User: The target is an ACT domain-containing protein from Sphingomonadaceae.

Target sequence: MSNAVTLRVEAEGSAGLLCRLIGLLAQRDLDIPALEVRSWREGVSEITIMIEGADADAIDIIAARMQRFIGVLTVRKEGL

Starting antibody Fv, numbered sequentially along each chain: VH: EVQLVESGGGLVQPGGSLRLSCAASGFTSNLYYTHWVRQAPGKGLEWVASISTVLDDTYYADSVKGRFTISADTSKNTAYLQMNSLRAEDTAVYYCARKPLVLSSSESDSRDYWGQGTLVTVSS VL: DIQMTQSPSSLSASVGDRVTITCRASQDIISYLAWYQQKPGKAPKLLIYSFYYLQSGVPSRFSGSRSGTDFTLTISSLQPEDFATYYCQQFYSPRQPLTFGQGTKVEIK

Predicted starting complex, target first:
Amino acid sequence: MSNAVTLRVEAEGSAGLLCRLIGLLAQRDLDIPALEVRSWREGVSEITIMIEGADADAIDIIAARMQRFIGVLTVRKEGL
Amino acid sequence: EVQLVESGGGLVQPGGSLRLSCAASGFTSNLYYTHWVRQAPGKGLEWVASISTVLDDTYYADSVKGRFTISADTSKNTAYLQMNSLRAEDTAVYYCARKPLVLSSSESDSRDYWGQGTLVTVSS
Amino acid sequence: DIQMTQSPSSLSASVGDRVTITCRASQDIISYLAWYQQKPGKAPKLLIYSFYYLQSGVPSRFSGSRSGTDFTLTISSLQPEDFATYYCQQFYSPRQPLTFGQGTKVEIK
């Protein structure tokens, strides 16, 4: 319970984009205890990803890379 | 208190060089781009260059490629714009801006910040 | 390269008027557009992010909308502090992270 971080991603609603986002976590073999996708406005979805087992620097790099994907509007880090 | 302060502007002859600095204080994260944006007298805003140290990338407008170099010193929390081969059309107020890549609960790391600008005049 | 074309270049309006400024992108930029306000001698101030979302502290009289590659900033009831120059800015292109429109000056009639 102690090392969980939540990323909130606002992005275009696309399974391909979701796959690319999760792929960054899979490359590092990170645990994802919870994943939620909600519809949002104007074709934008909110994707909530809970991550365990990564240090803070790894999370920061992953989040920054997610923001740069075409279709991602914002990435927010919660639960330090 | 969050601040960006530009410095290094001044009067220079065509063909000359200047180095601009953008010193930041009050930030707790490196999850941002630093941008240089210029505004010629009476004209609109023009993007010049961008850097992210976390992603290790830089970008330049076509009008300045090969002449300007953006860099950063994270230990001093400062970004730089080295301007070489200056031309009259480079005359402008130069703003630095920080725009977040990753938002957080910290207000200072989740907002756009702009400096007050520094004037560069290129004149014979 | 992505070009942002604003119209009008300038307009005159009275306090209380509804003001509409448009910005057209030369290609599809999805929702990757921001609106800025700049007063003389000051740095630009971000008003609206991702064409729609008002920044904290921005009055609700400001709103943004999109139709394809056409983006609109609306001020529903112009106030004295709203006389300024307004810029749209795209942030879709990886190689050009900040392309501005040429600006729209809003002046007092």

Model: All structures and outcomes here come from computation, not from experiment.

User: Heavy L101 in CDR-H3 lies against target Q67 and R68, while heavy Y59 and light F51 graze target R68 and E42. True or false: heavy Y59E/L101H with light F51N would boost affinity.

Model: False; predicted affinity drops sharply. Heavy H101 touches target A64 instead, and the other two lose contact. Histidine may cover the target's helix less well than leucine.

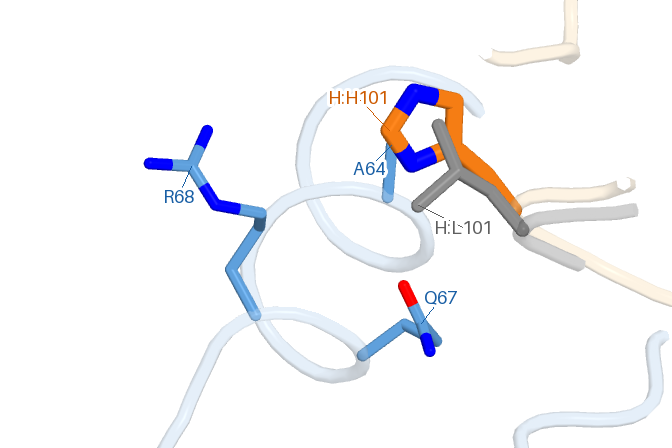
Heavy L101H near target A64, Q67 and R68, with the old side chain gray, the new one orange and the target blue. Throughout, dashed lines are the polar contacts of just the one model drawn; the text goes by what most predictions agree on, which may be fewer bonds.

User: Heavy Y33 hydrogen-bonds to target R68, which heavy L101 also touches, and light Y49 bonds to the target's L73 backbone. Is heavy Y33I/L101P with light Y49M a gain-of-affinity mutation set?

Model: No, it greatly reduces predicted affinity, and no reliable binding mode emerges. Both tyrosine hydroxyls are gone, and proline may distort CDR-H3.

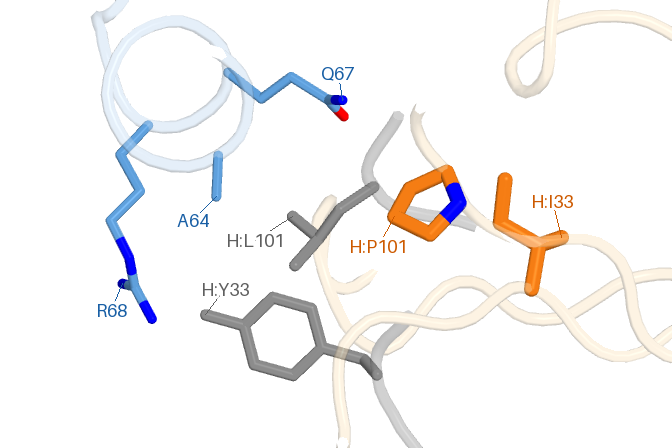
Heavy L101P and Y33I near target A64, Q67 and R68.

User: Heavy L31 touches target D60, light Y92 touches target I70, and heavy D57 has no lasting contact. Is heavy L31H/D57R with light Y92L a weaker or stronger partner?

Model: Much weaker, the prediction suggests, with its placement uncertain. An arginine near target R68 could be repelled.

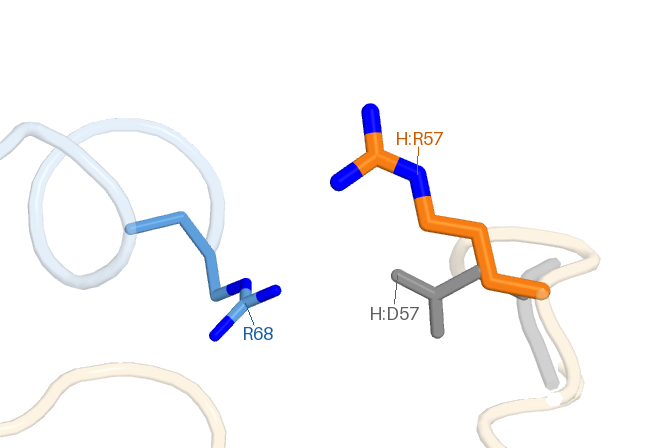
Heavy D57R, overlaid on the earlier pose, near target R68.

User: Heavy L55 in CDR-H2 covers target A64, R65 and R68, heavy L31 meets target D60, and light Y32 bonds to the target backbone at G71 and V72. Comment on whether heavy L31N/L55D with light Y32V favours binding.

Model: It strongly disfavours predicted binding. Heavy N31 gains a hydrogen bond to target D60, but heavy D55 only skims R65, and light V32 keeps just L73. The binder shifts, probably because it loses both nonpolar cover and backbone bonds.

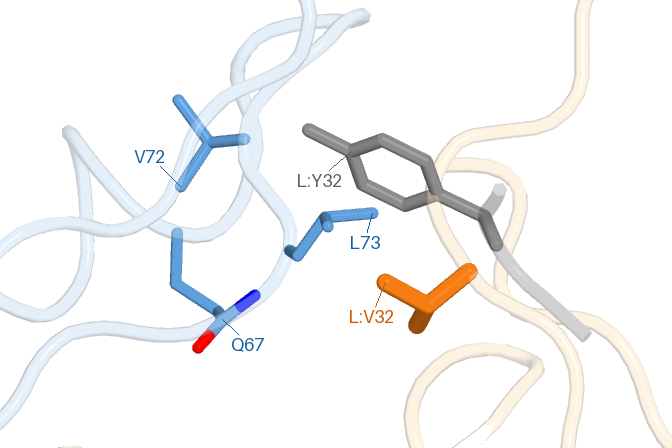
Light Y32V near target Q67, V72 and L73, with the old binder overlaid on the new pose.

User: Heavy L101 rests on target Q67 and R68, while heavy S105 and light P94 brush target K77 and R68. Does heavy L101S/S105P with light P94N bind worse than the current lead?

Model: Yes, far worse in the prediction, with no dependable pose. Serine may be too small to replace leucine, and exchanging prolines could reshape both CDR3 loops.

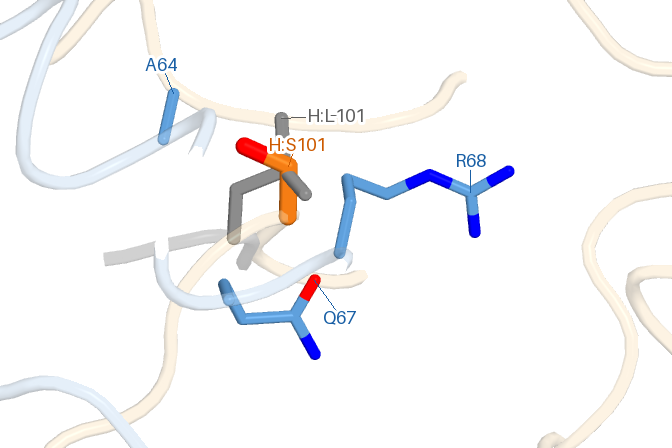
Heavy L101S, overlaid on the earlier pose, near target A64, Q67 and R68.

User: Next to heavy L101, V102 nestles against target A63, A64 and V75; light Y49 bonds to target L73. Does the binder bind better with heavy L101I/V102W and light Y49S?

Model: No, it is predicted to bind far worse and finds no clear position. Tryptophan plausibly overfills the space between the target's helix and strand.

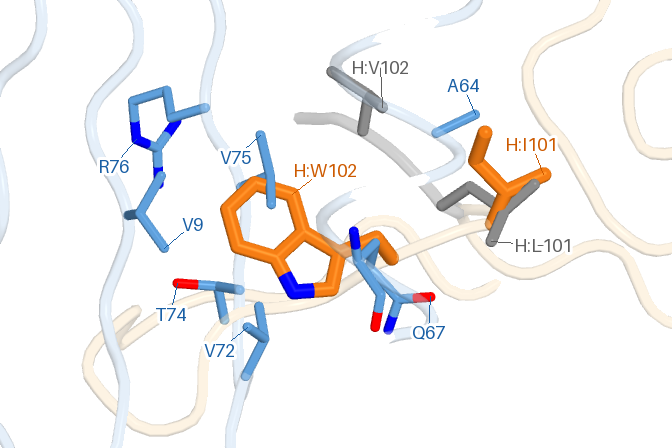
Heavy V102W and L101I, overlaid on the earlier pose, near target A64, Q67 and V75.

User: Heavy S104 skims target R76 and K77, light I30 touches target E12, and light Y52 has no stable contact. True or false: heavy S104T with light I30S/Y52P would boost affinity.

Model: True, predicted affinity goes up, and this becomes the current lead. Heavy T104 still skims the same residues, light S30 only brushes target E12, and light P52 stays clear. These contacts do not explain the gain.

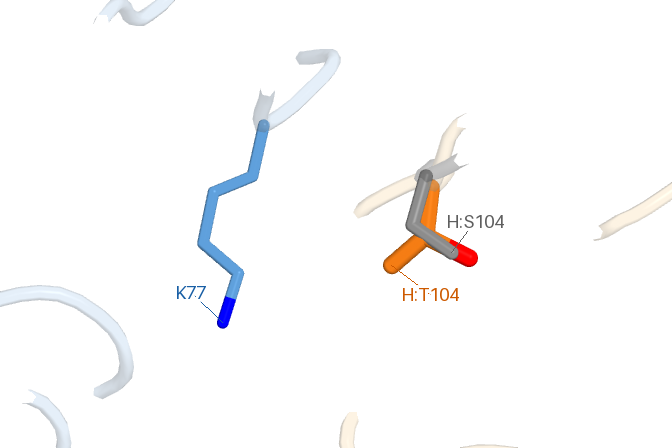
Heavy S104T beside target K77.

User: Heavy L31 meets target D60, heavy L55 covers the helix, and light P94's backbone now bonds to target R68. Is heavy L31I/L55F with light P94Q a gain-of-affinity change?

Model: No, predicted affinity falls steeply. Heavy I31 keeps its contact and light Q94 bonds to target R68, but heavy F55 loses target R65, and heavy Y33 and L101 stop packing against R68. The ring may crowd its neighbours.

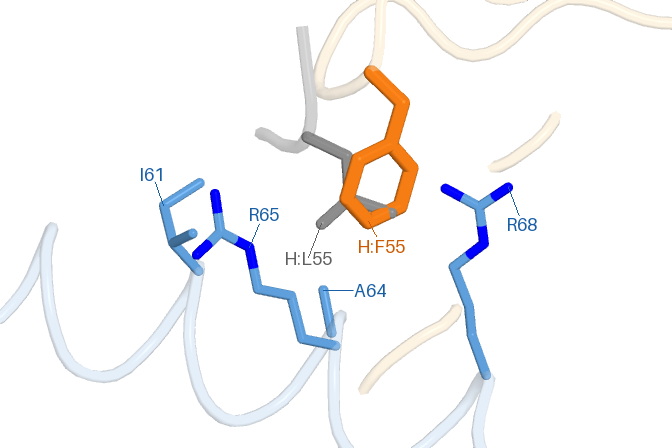
Heavy L55F near target I61, A64, R65 and R68.

User: From those same contacts in the current lead, is heavy L31K/L55F with light P94Q a weaker or stronger partner?

Model: Far weaker, it appears computationally, with no trustworthy pose. Lysine could in principle pair with target D60, but it does not rescue the other two mutations.

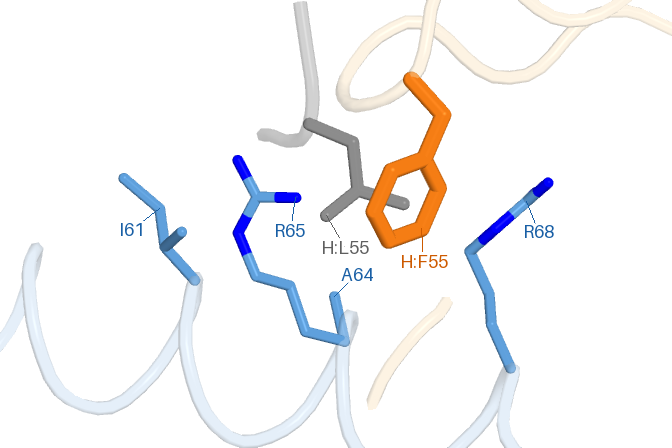
Heavy L55F beside target I61, A64, R65 and R68.

User: Heavy N30 and light Y49 graze target D60 and L73, while heavy L55 spans target A64, R65 and R68. Comment on whether heavy N30H/L55P with light Y49S favours binding.

Model: It heavily disfavours modelled binding. Heavy H30 bonds to target D60, but heavy P55 just brushes R68 and light S49 loses contact. Heavy L101 and light P94 also release target R68, suggesting a looser hold on the helix.

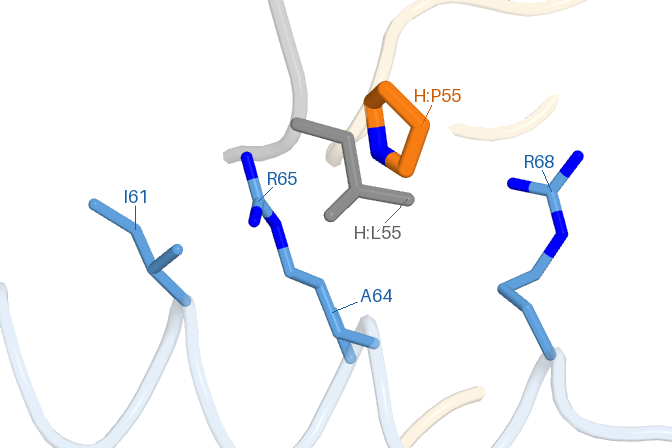
Heavy L55P near target I61, A64, R65 and R68.

User: Heavy L101 and V102 together cover target A63, A64, Q67, R68 and V75, and heavy T104 skims target R76 and K77. Is the binder worse after heavy L101M/V102I/T104S?

Model: Yes, it is predicted to bind much worse, without a settled pose. These mutations are conservative, so exact shape may matter here as well as hydrophobicity.

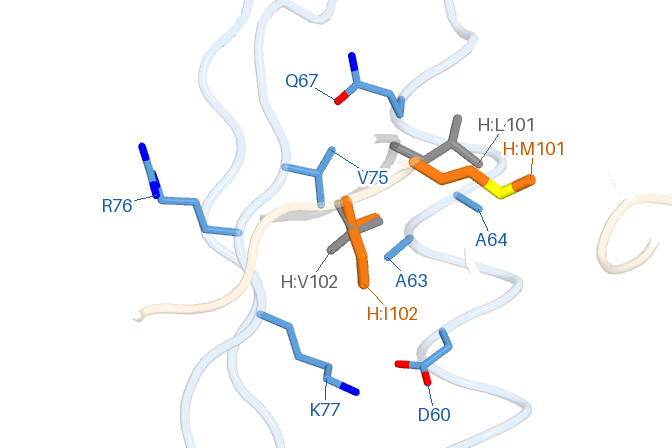
Heavy V102I and L101M near target A63, A64, Q67 and V75.

User: Light Y53 in CDR-L2 leans on target L73, while light S31 and F91 make no lasting contact. Does the binder bind better with light S31Y/Y53R/F91D?

Model: Yes, better in the prediction, making this the current lead. Light R53 forms a salt bridge with target E10, while light Y31 covers target V44 and L73 and bonds to the E42 backbone. Light D91 stays clear. Charge pairing and added cover on the sheet probably both help.

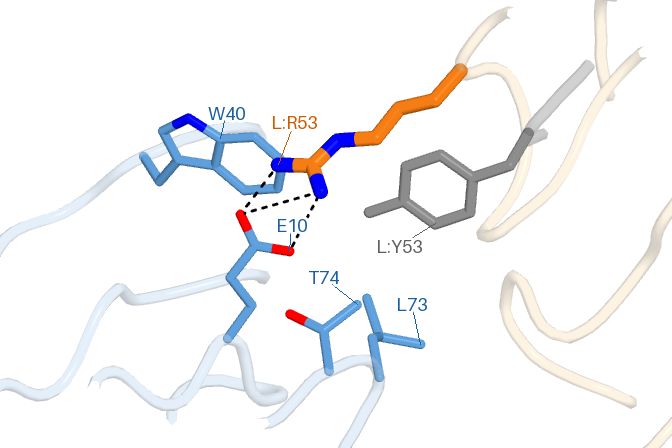
Light Y53R near target E10, W40, L73 and T74.

User: Heavy L31 touches target D60, light S30 now bonds to target E12, and light R53 pairs with target E10. True or false: heavy L31N with light S30K/R53Y would boost affinity.

Model: False; predicted affinity goes down. Heavy N31 bonds to the target's D60 backbone, light K30 moves to target I70, and light Y53 rests on target R41. Losing the polar links to the glutamates is a likely cost.

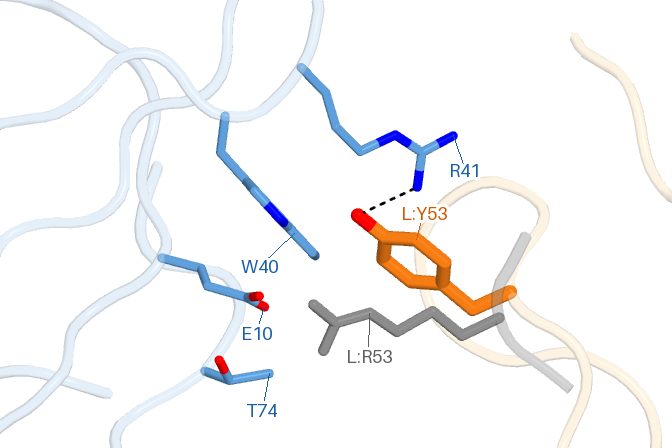
Light R53Y near target E10, W40, R41 and T74.

User: Light Y31 and Y32 flank target L73 and bond to the target backbone, and heavy L101 meets target Q67 and R68. Is heavy L101R with light Y31F/Y32N a gain-of-affinity change?

Model: No, it sharply reduces predicted affinity, leaving the pose uncertain. The tyrosine hydroxyls disappear, and arginine may repel target R68.

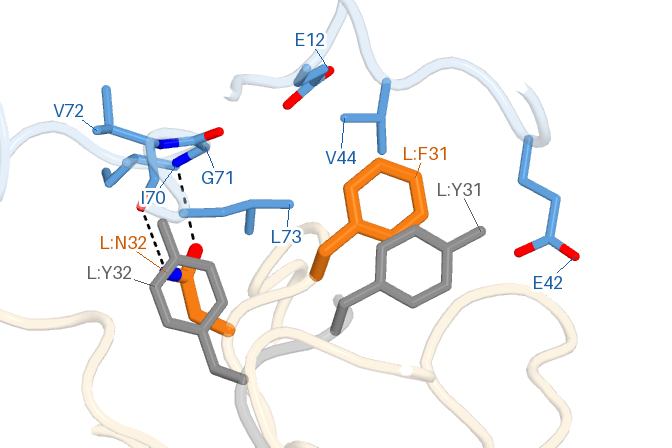
Light Y31F and Y32N near target E42, V44, G71, V72 and L73.

User: Heavy L103 pairs backbone to backbone with target V75 and K77, heavy L101 lies on the helix, and light R53 bridges to target E10. Is heavy L101S/L103W with light R53I a weaker or stronger partner?

Model: Considerably weaker, as modelled, with no convincing placement. Isoleucine cannot form the salt bridge, and tryptophan might disturb the strand pairing.

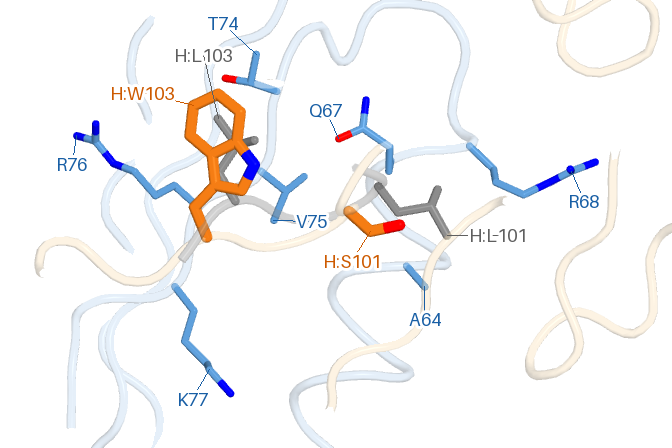
Heavy L103W and L101S near target Q67, R68, V75, R76 and K77.

User: Heavy T104 and S110 graze target R76, T104 also brushes K77, and light F51 has a backbone bond to target R41. Comment on whether heavy T104K/S110G with light F51D favours binding.

Model: It strongly disfavours predicted binding, and no firm pose results. Lysine may be unwelcome beside the positive target R76 and K77.

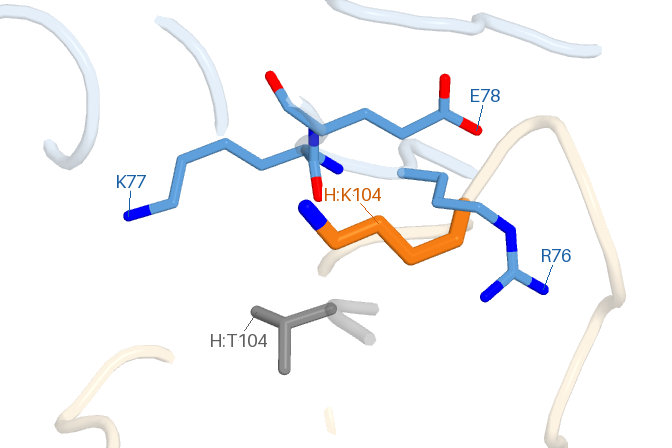
Heavy T104K, overlaid on the earlier pose, near target R76, K77 and E78.

User: Heavy L31 touches target D60, heavy L101 touches target Q67 and R68, and light F51 bonds to target R41. Does heavy L31A/L101F with light F51N bind worse than the current lead?

Model: Yes, far worse by prediction, with its position unresolved. Phenylalanine may fit the helix poorly, though the other mutations could share the blame.

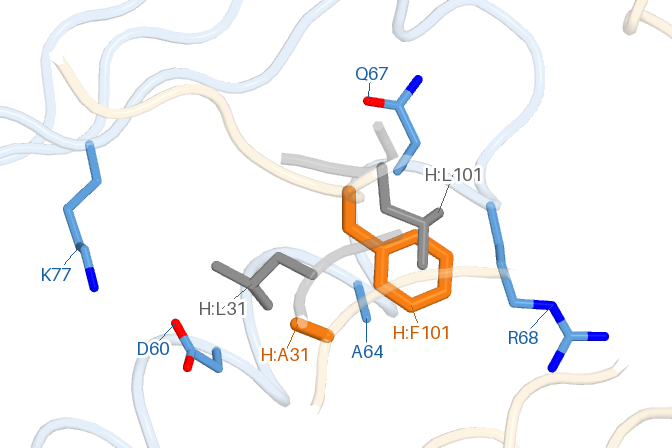
Heavy L101F and L31A near target D60, A64, Q67 and R68.

User: In CDR-H2, heavy V54 touches target I61 and A64, while heavy S52 and D57 have no stable contact. Does the binder bind better with heavy S52I/V54I/D57E?

Model: Yes, predicted binding improves, so this becomes the current lead. Heavy I52 lies against target R68, heavy E57 forms a salt bridge with it, and heavy I54 covers target D60 and I61. Heavy Y33 and Y59 gain hydrogen bonds to target Q67 and R68, respectively. Glutamate's extra length probably brings its charge within reach.

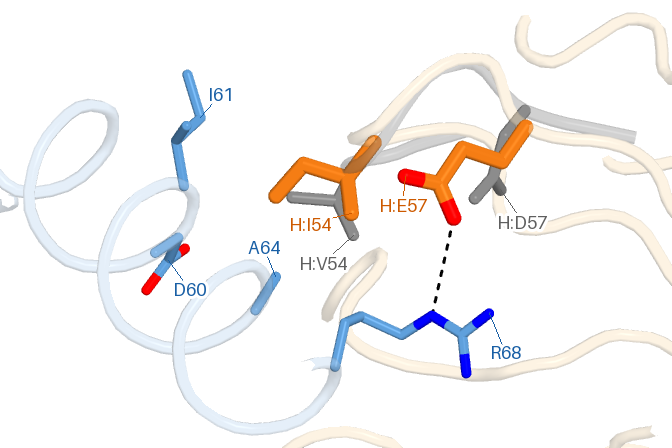
Heavy V54I and D57E near target D60, I61, A64 and R68.

User: Which design is best overall?

Model: That one, carrying heavy S52I/V54I/D57E/S104T and light I30S/S31Y/Y52P/Y53R/F91D. It is predicted to bind far better than the start, with a confidently modelled interface.

Final sequence: VH: EVQLVESGGGLVQPGGSLRLSCAASGFTSNLYYTHWVRQAPGKGLEWVASIITILDETYYADSVKGRFTISADTSKNTAYLQMNSLRAEDTAVYYCARKPLVLTSSESDSRDYWGQGTLVTVSS VL: DIQMTQSPSSLSASVGDRVTITCRASQDISYYLAWYQQKPGKAPKLLIYSFPRLQSGVPSRFSGSRSGTDFTLTISSLQPEDFATYYCQQDYSPRQPLTFGQGTKVEIK

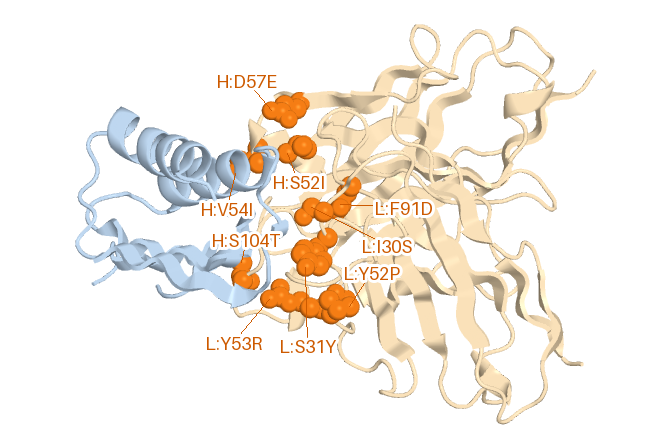
The final complex, with the target pale blue, the binder pale orange and the mutated side chains as orange spheres.

User: What does this target want from a binder?

Model: The predictions favour aliphatic side chains along the target's D60 to R68 helix, at heavy L31, I52, I54, L55, L101 and V102. Target R68 is the hub, taking a salt bridge from heavy E57 and hydrogen bonds from heavy Y33 and Y59 and the light P94 backbone. Heavy L103 supplies backbone pairing with target V75 and K77.

On the light chain, they favour tyrosines at 31, 32 and 92 around target V44 and I70 to L73, arginine at 53 for target E10, and serine at 30 for target E12.

Mutations came in groups, so individual effects remain inferences. Still, every design replacing heavy L55, heavy L101 or light Y32 fares far worse. The predictions also argue against bulky rings at heavy 102 and 103, and against positive charges beside target R68, R76 or K77.